The target is the carrier domain of the nonribosomal peptide synthetase easA from Emericella nidulans.

Target sequence: TNNEVVEKDIREICAEVLRRPVGKIKLDKSFIAQGGDSLLAIKLMARCGEAGYTITINDMLQATSIRELCQSVKLAE

Starting nanobody, numbered sequentially along the chain: QVQLVESGGGLVQAGGSLRLSCAASGSLSSNSLQGWYRQAPGKQRELVAVIFSGGNARYADSVEGRSTISSDNAKNTVYLQLSSLKPEDTAVYYCNAVDYDPSPGYDATEYWGQGTQVTVSS

Backbone model:
């Protein structure tokens, strides 16, 4: 489904930002819980934007998992 | 350019409270993310709490329920209230700010304070 495509893409970007293999990125955990910090959160937002996905830093802070974060993603206009 | 100056650290007995302050000299944009990190001897620096300029906050599990991060925009100051302190909270606490421009290439500038020592005695 659409959600599965978004989850795959965001998971891959998270892996790049955190410098981890994509298989190590858990969808049921937050970005912060998996080694993210303030600077990496900004980088994640920027990299997602380059891929056509809009994520705000507020969405990042409120999401309890990558799966939840993906539910808040907006496609670029 | 922005300088961050921490204050409020010190020696406190277990169960006590401290309020840490981080004053910024200069202006951070409306797209700033401020926070507190700590580093205990022999450990890696870890996130304690972060606040976005709109007031939303996130806390590390180790301090959730025992800490509050807040900001006073008129004073350019971010606070971290620590309560129910434990000896394992002993660390140098660092103020951090990330100020970013959402333009292509995402230009972010990171600022760190010098740190303030918090020591919790048993």

Every structure and binding outcome here is a computational prediction, and none comes from an assay.

Step 1. Y106G removes an aromatic side chain from the binder's CDR3. The starting design, the first incumbent, has no reliable placement on the target, so Y106 has no known partners. Is predicted binding tighter or looser after Y106G?

Result: Looser. The variant cannot be placed reliably either, so no contacts explain the drop. Y106 stays.

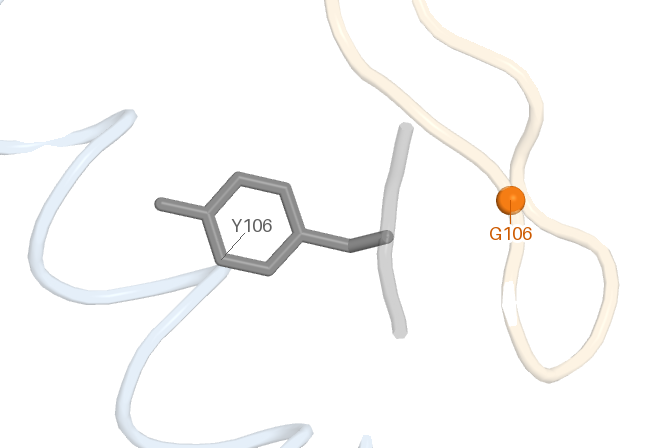
Y106G, with the old binder laid onto the new pose and no target residue near enough to draw; close-ups show old side chains in gray, new ones in orange and target residues in blue. In every panel, a dashed line is a polar contact in that particular model; the description keeps to bonds found in a majority of the models.

Step 2. A108V enlarges a small CDR3 side chain, and E110D shortens a nearby acidic one. Neither original residue has dependable contacts. Were the binder to carry both, how would it be expected to fare against the incumbent?

Result: Likely worse. The binding mode remains uncertain, and the effects of the two mutations cannot be separated. Neither is kept.

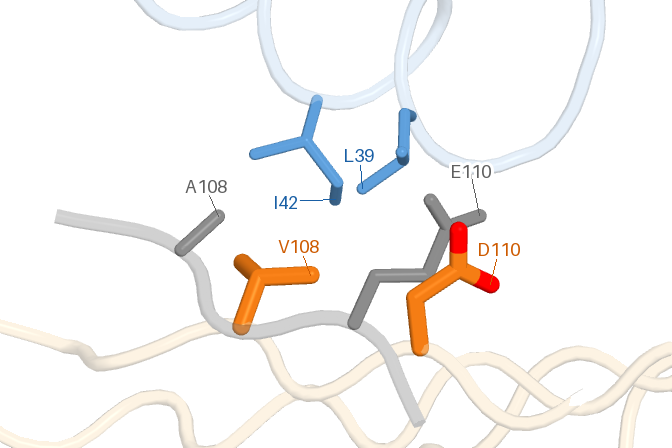
A108V and E110D, with target L39 and I42.

Step 3. Y100N replaces another CDR3 tyrosine, whose partners are likewise unknown, with a small amide. Does Y100N weaken the predicted interaction?

Result: Yes, it weakens it. Losing a broad aromatic surface may matter, but the complex is too uncertain to show how. The starting design remains the incumbent.

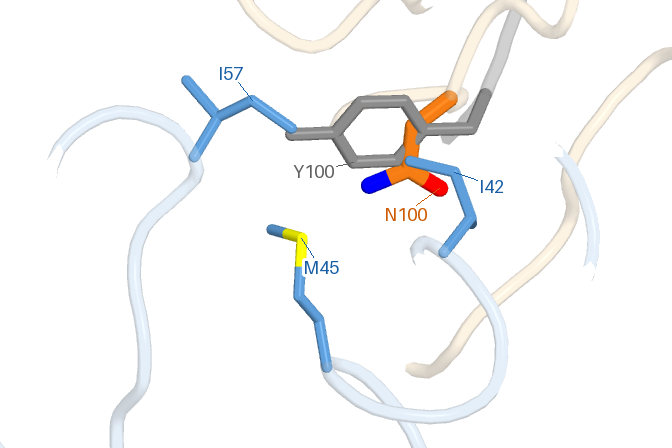
Y100N, with target I42, M45 and I57.

Step 4. In the binder's CDR2, F52N trades a ring for an amide and A57W trades a methyl group for an indole. Neither old residue can be assigned contacts. Does this variant enhance modelled binding?

Result: Yes, it enhances it, and the binder now takes a well-defined position. Binder N52 hydrogen-bonds to target N58 and rests against target L61, which W57 only grazes. Pairing an amide with an amide may help fix the loop's orientation, though neither mutation is tested alone. Both are carried forward.

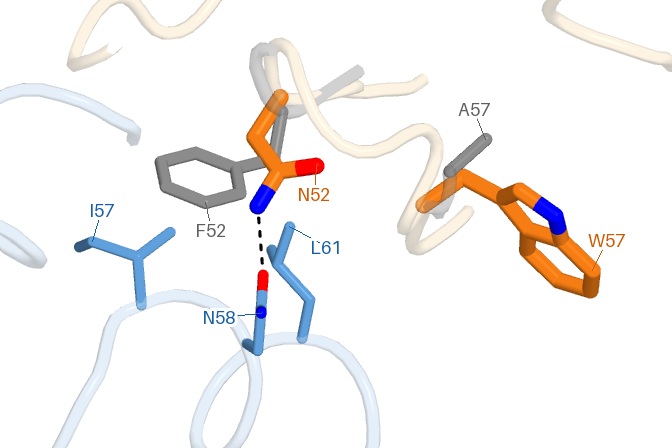
F52N and A57W, with target I57, N58 and L61.

Step 5. Binder N56, in CDR2, hydrogen-bonds to target N58 and Q62 and lies against N58 and L61. Binder D101, in CDR3, makes no lasting contact. Do N56L and D101S together hurt predicted binding?

Result: No, they help, and both are kept. L56 gives up the hydrogen bonds but covers target N58, L61 and Q62. S101 stays clear of the target, and binder L33 loses touch with target I42. Nonpolar cover beside target L61 may be worth more than exposed hydrogen bonds, although removing the charge at binder position 101 could also contribute.

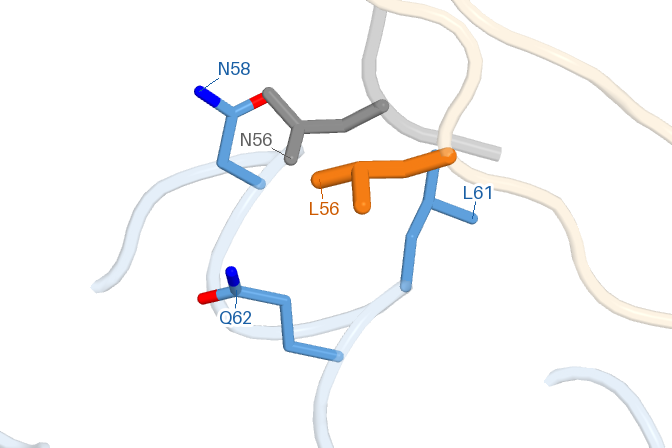
N56L, with target N58, L61 and Q62.

Step 6. Binder L33, in CDR1, sits against target S38 and I57, while binder Y100 lies across target I42, M45 and I57. Up, down or flat: predicted binding after L33K and Y100H?

Result: Sharply down, and the binder no longer settles in a reliable position. Both mutations bring more polar side chains to a largely hydrophobic patch, which is a plausible cause, but this step cannot divide the blame. Both are dropped.

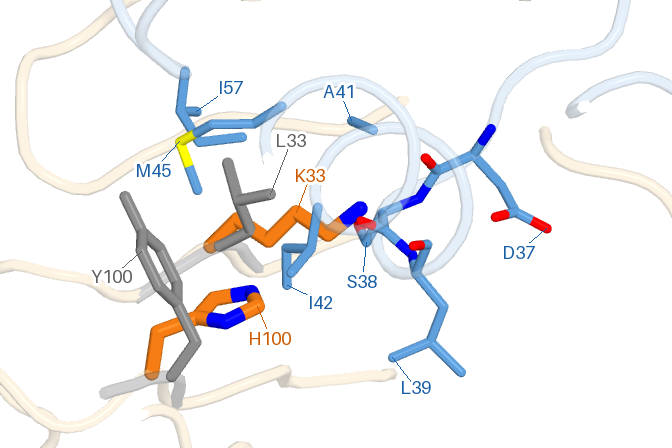
L33K and Y100H laid onto the earlier design's pose, with target residues including S38, I42, M45 and I57.

Step 7. Y100F keeps the binder ring that contacts target I42, M45 and I57 and removes only its hydroxyl. Is predicted binding tighter or looser after Y100F?

Result: Much looser, with the binding mode now uncertain. The contacts do not explain this, since the hydroxyl has no identified hydrogen bond to the target. It might support the shape of CDR3 or suit a partly exposed edge. Y100 stays.

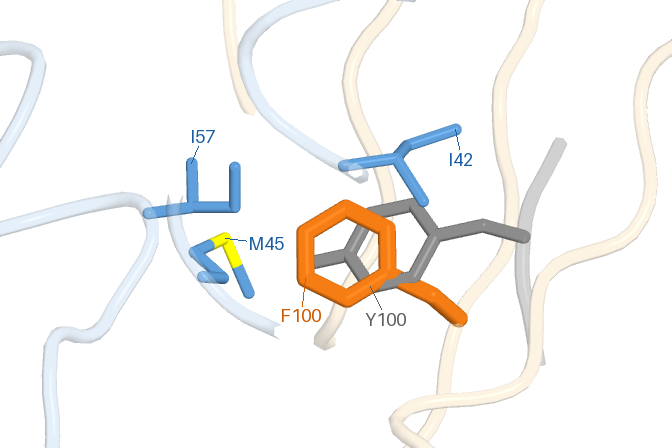
Y100F, with target I42, M45 and I57.

Step 8. L33K now comes alone, replacing the binder leucine that meets target S38 and I57. How would this variant be expected to fare against the incumbent?

Result: Likely far worse, and it cannot be placed with confidence. L33K is therefore enough to cause a large loss without Y100H. Burying a charged amine beside the target's I57 is probably costly. L33 is retained.

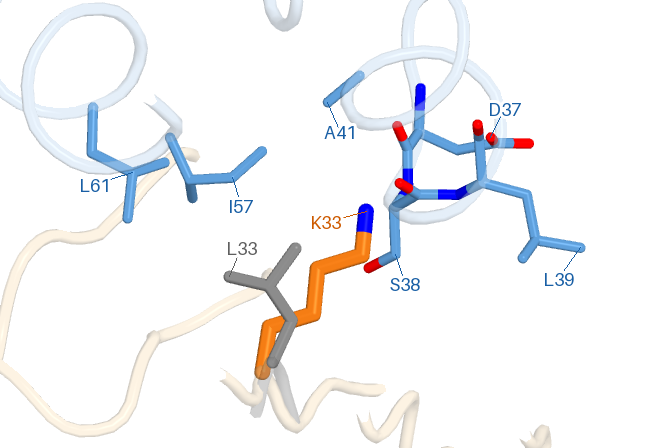
L33K laid onto the earlier design's pose, with target residues including S38, I57 and L61.

Step 9. Binder A108, in CDR3, just brushes target L39 and I42. Does A108K weaken the modelled interaction?

Result: Yes, it weakens it. K108 only skims target I42. Binder Y37 gains a hydrogen bond to target S38, but binder V98 loses its contact with that serine. A long, charged side chain seems a poor match for this nonpolar stretch of helix, and the mutation is discarded.

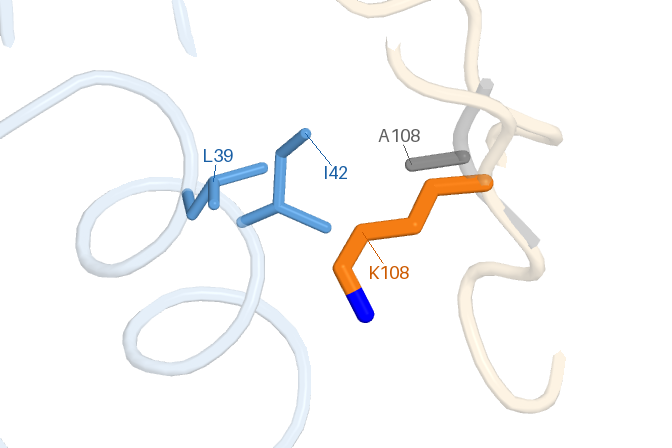
A108K, with target L39 and I42.

Step 10. Binder N96, at the base of CDR3, has only a faint contact with target S38. Does the N96L variant enhance predicted binding?

Result: No, it greatly reduces it, and the defined pose is lost. So light a contact hardly accounts for the drop. The asparagine may help set the course of CDR3, or a polar group may suit the space near the target serine. N96 stays.

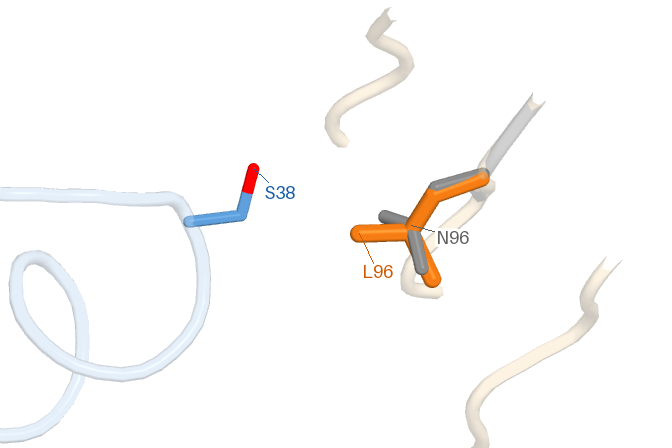
N96L laid onto the earlier design's pose, with target S38.

Step 11. In the binder's CDR3, N96 grazes target S38, V98 presses against target S38 and L39, and Y100 covers target I42, M45 and I57. Do N96G, V98R and Y100V together hurt predicted binding?

Result: Yes, badly, and no dependable pose remains. The set strips a side chain from the loop's base, brings a bulky charge toward target L39 and removes the aromatic cover. Any of these could be responsible, and none is kept.

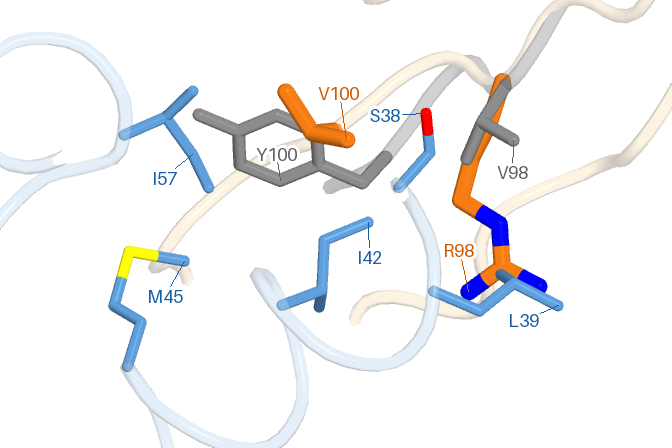
V98R and Y100V laid onto the earlier design's pose, with target S38, L39, I42, M45 and I57.

Step 12. Binder R58, in CDR2, lies against target I32 and L61 and hydrogen-bonds to the L61 backbone. Binder Y59 lightly touches target I32 and A33, and binder Y100 still covers target I42, M45 and I57. Up, down or flat: predicted binding after R58L, Y59I and Y100V?

Result: Far down, with no trustworthy placement. Leucine cannot make the arginine's side-chain hydrogen bond. However, even a minimal change at binder Y100 was costly in step 7, so this says little about either CDR2 mutation. The incumbent stands.

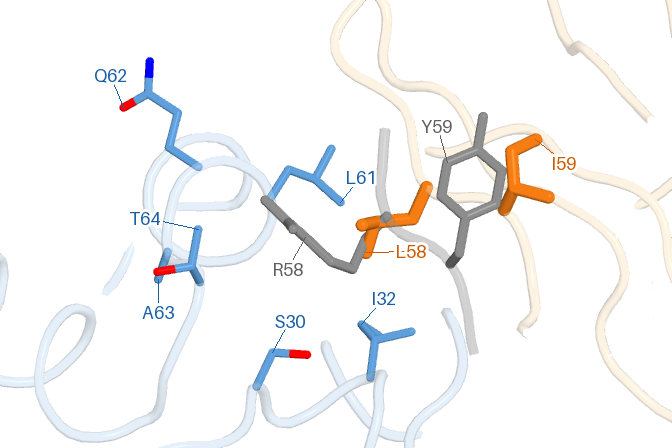
R58L and Y59I, with target residues including I32, L61, Q62 and A63.

Step 13. Binder E110, late in CDR3, rests against target L39. E110M offers an uncharged side chain of similar length. Is predicted binding tighter or looser after E110M?

Result: Looser. M110 keeps the same contact with target L39, so the contacts give no explanation. The position may be partly exposed, with glutamate's carbons meeting the leucine while its charge stays in water. E110 is retained.

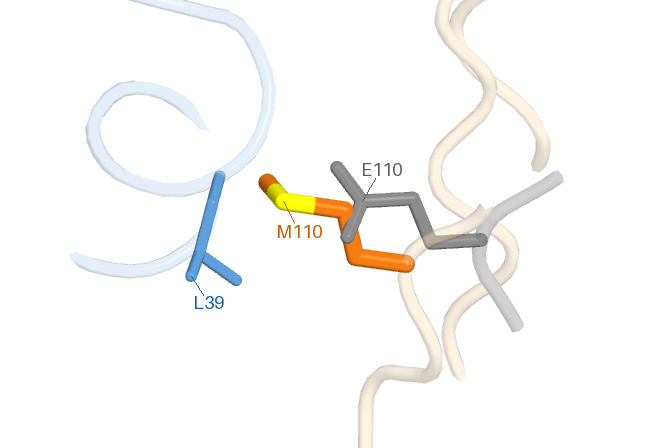
E110M, with target L39.

Step 14. Binder Y59, at the end of CDR2, makes only glancing contact with target I32 and A33. Were the binder to carry Y59P, how would it be expected to fare against the incumbent?

Result: Likely better, and Y59P is carried forward. P59 merely brushes target I32, so added contact does not explain the gain. Proline restricts the backbone and may hold the neighbouring binder residues in a useful shape.

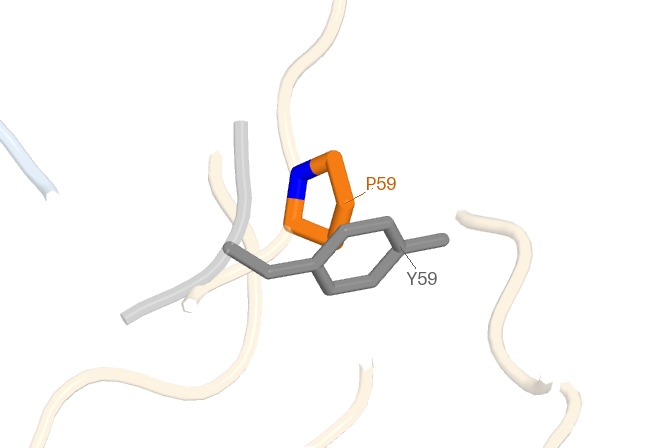
Y59P, with no target residue near enough to draw.

Step 15. In the incumbent, binder R58 contacts target I32, L61 and T64 and hydrogen-bonds to the backbone of target L61, Q62 and A63. Does R58Q weaken the predicted interaction?

Result: No, it tightens, and this variant becomes the incumbent. Q58 stays against target I32 and L61 and hydrogen-bonds to target S30 and the backbone of M60, L61 and A63. Binder V50 takes over from binder L47 against target I32, and binder Y37 loses its bond to the target's S38 backbone. Glutamine both donates and accepts hydrogen bonds, which probably suits this turn at the end of a helix better than the longer, charged arginine.

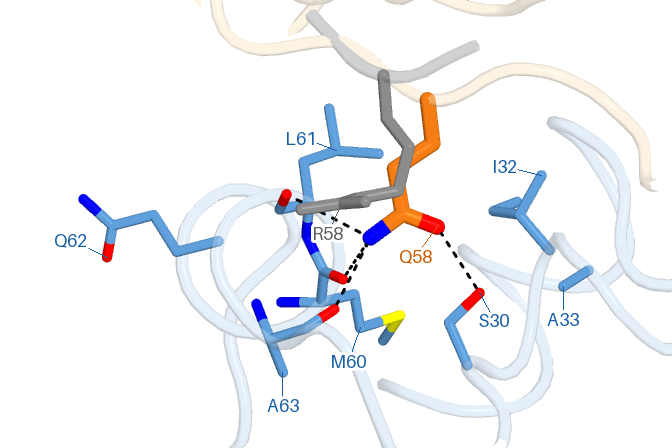
R58Q, with target residues including S30, I32, M60, L61 and A63.

Step 16. E110F puts an aromatic ring where the binder's glutamate meets target L39. Does the E110F variant enhance modelled binding?

Result: No, it reduces it greatly. F110 still meets target L39, and binder Y37 gains hydrogen bonds to target S38. But binder V98 loses target L39, and binder L33 and Y106 both lose target I42. The rigid ring appears to displace its neighbours from the hydrophobic patch. E110 stays.

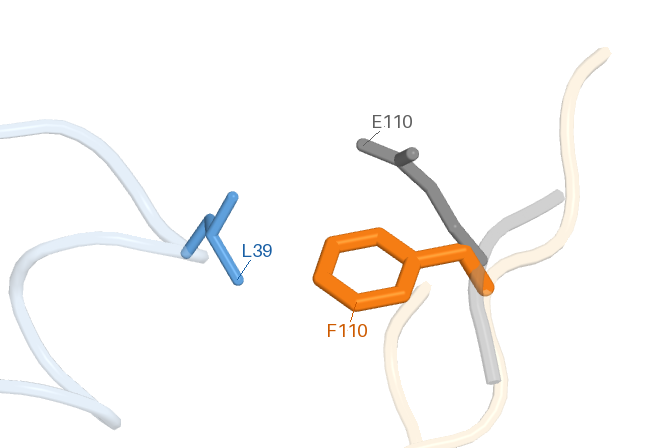
E110F, with target L39.

Step 17. Binder G54 in CDR2 and D99 in CDR3 have no persistent target contact, and binder A108 only brushes target L39 and I42. Do G54N, D99L and A108V together hurt predicted binding?

Result: No, they help, and all are kept. N54 hydrogen-bonds to target N58, V108 sits firmly against target I42, and L99 makes no steady contact. Binder Y37 regains its bond to the target's S38 backbone. The new amide and the fuller nonpolar contact are both plausible contributors, but neither is isolated. A108V also belonged to the losing pair in step 2, with a different partner and background.

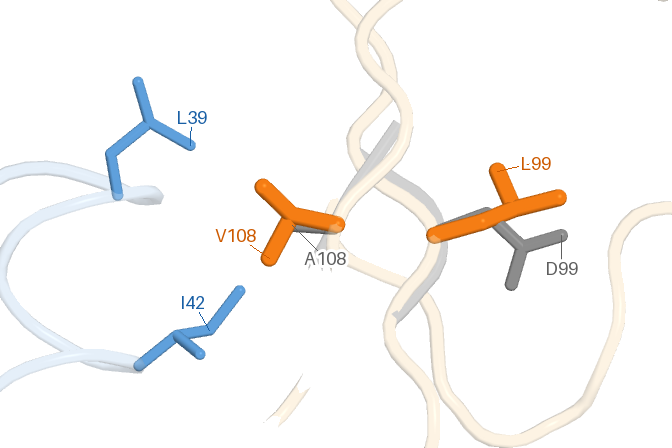
A108V and D99L, with target L39 and I42.

Step 18. Binder I51, in CDR2, grazes target L61. Binder L56 covers target N58, L61 and Q62, and binder Y100 covers target I42, M45 and I57. Up, down or flat: predicted binding after I51E, L56A and Y100G?

Result: Steeply down, and the set is rejected. E51 still grazes target L61, A56 holds only L61, and G100 scarcely reaches target I42. Binder N52 and N54 lose their hydrogen bonds to target N58, and binder D61 loses its salt bridge to target K29. New contacts from binder V50 to target D37, S38 and L61 do not compensate. Shrinking side chains in both CDR2 and CDR3 probably lets the binder shift, though each mutation's share is unknown.

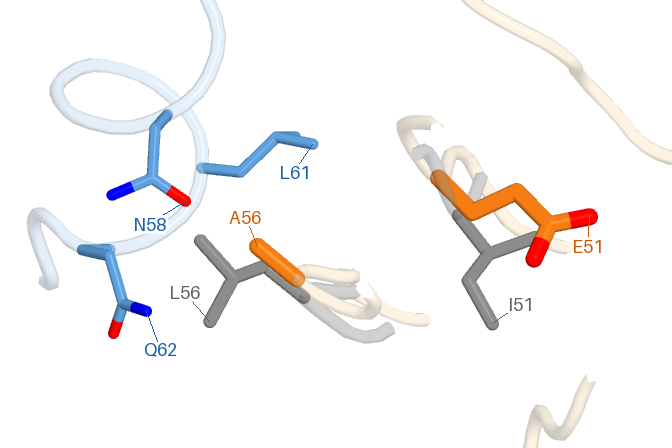
L56A and I51E, with target N58, L61 and Q62.

The best design overall is the incumbent from step 17, which carries F52N, G54N, N56L, A57W, R58Q, Y59P, D99L, D101S and A108V. It has a confidently modelled interface and is predicted to bind far better than the starting design.

Final sequence: QVQLVESGGGLVQAGGSLRLSCAASGSLSSNSLQGWYRQAPGKQRELVAVINSNGLWQPADSVEGRSTISSDNAKNTVYLQLSSLKPEDTAVYYCNAVLYSPSPGYDVTEYWGQGTQVTVSS

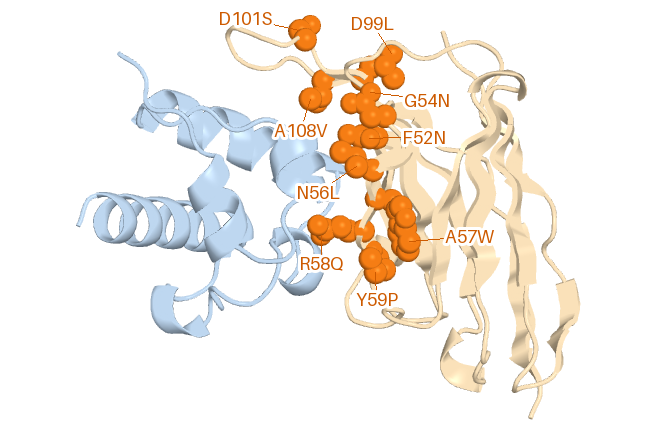
The whole final complex, with the target in pale blue, the binder in pale orange and side chains that differ from the start as orange spheres.

The predictions favor a binder that covers the target's helical patch of L39, I42, M45, A46 and I57 with nonpolar and aromatic side chains. Binder L33, V98, Y100, Y106 and V108 do this, with E110 alongside target L39. Position 100 appears to need tyrosine in particular, since even phenylalanine fares far worse.

Around target N58 and L61, they favor a mixture of amides and nonpolar cover. Binder N52 and N54 hydrogen-bond to target N58, and binder L56 lies over target L61. Binder Q58 bonds to target S30 and the backbone around L61, with proline preferred to tyrosine at binder position 59. From the framework, binder Y37 hydrogen-bonds to target S38 and binder D61 pairs with target K29.

The predictions disfavor lysine at binder positions 33 and 108, leucine at 96, methionine or phenylalanine at 110, and every tested replacement of Y100. A hydrophobic side chain is not automatically an improvement beside a hydrophobic target residue, and an added hydrogen bond does not appear to make up for disturbed packing on the target's helical patch.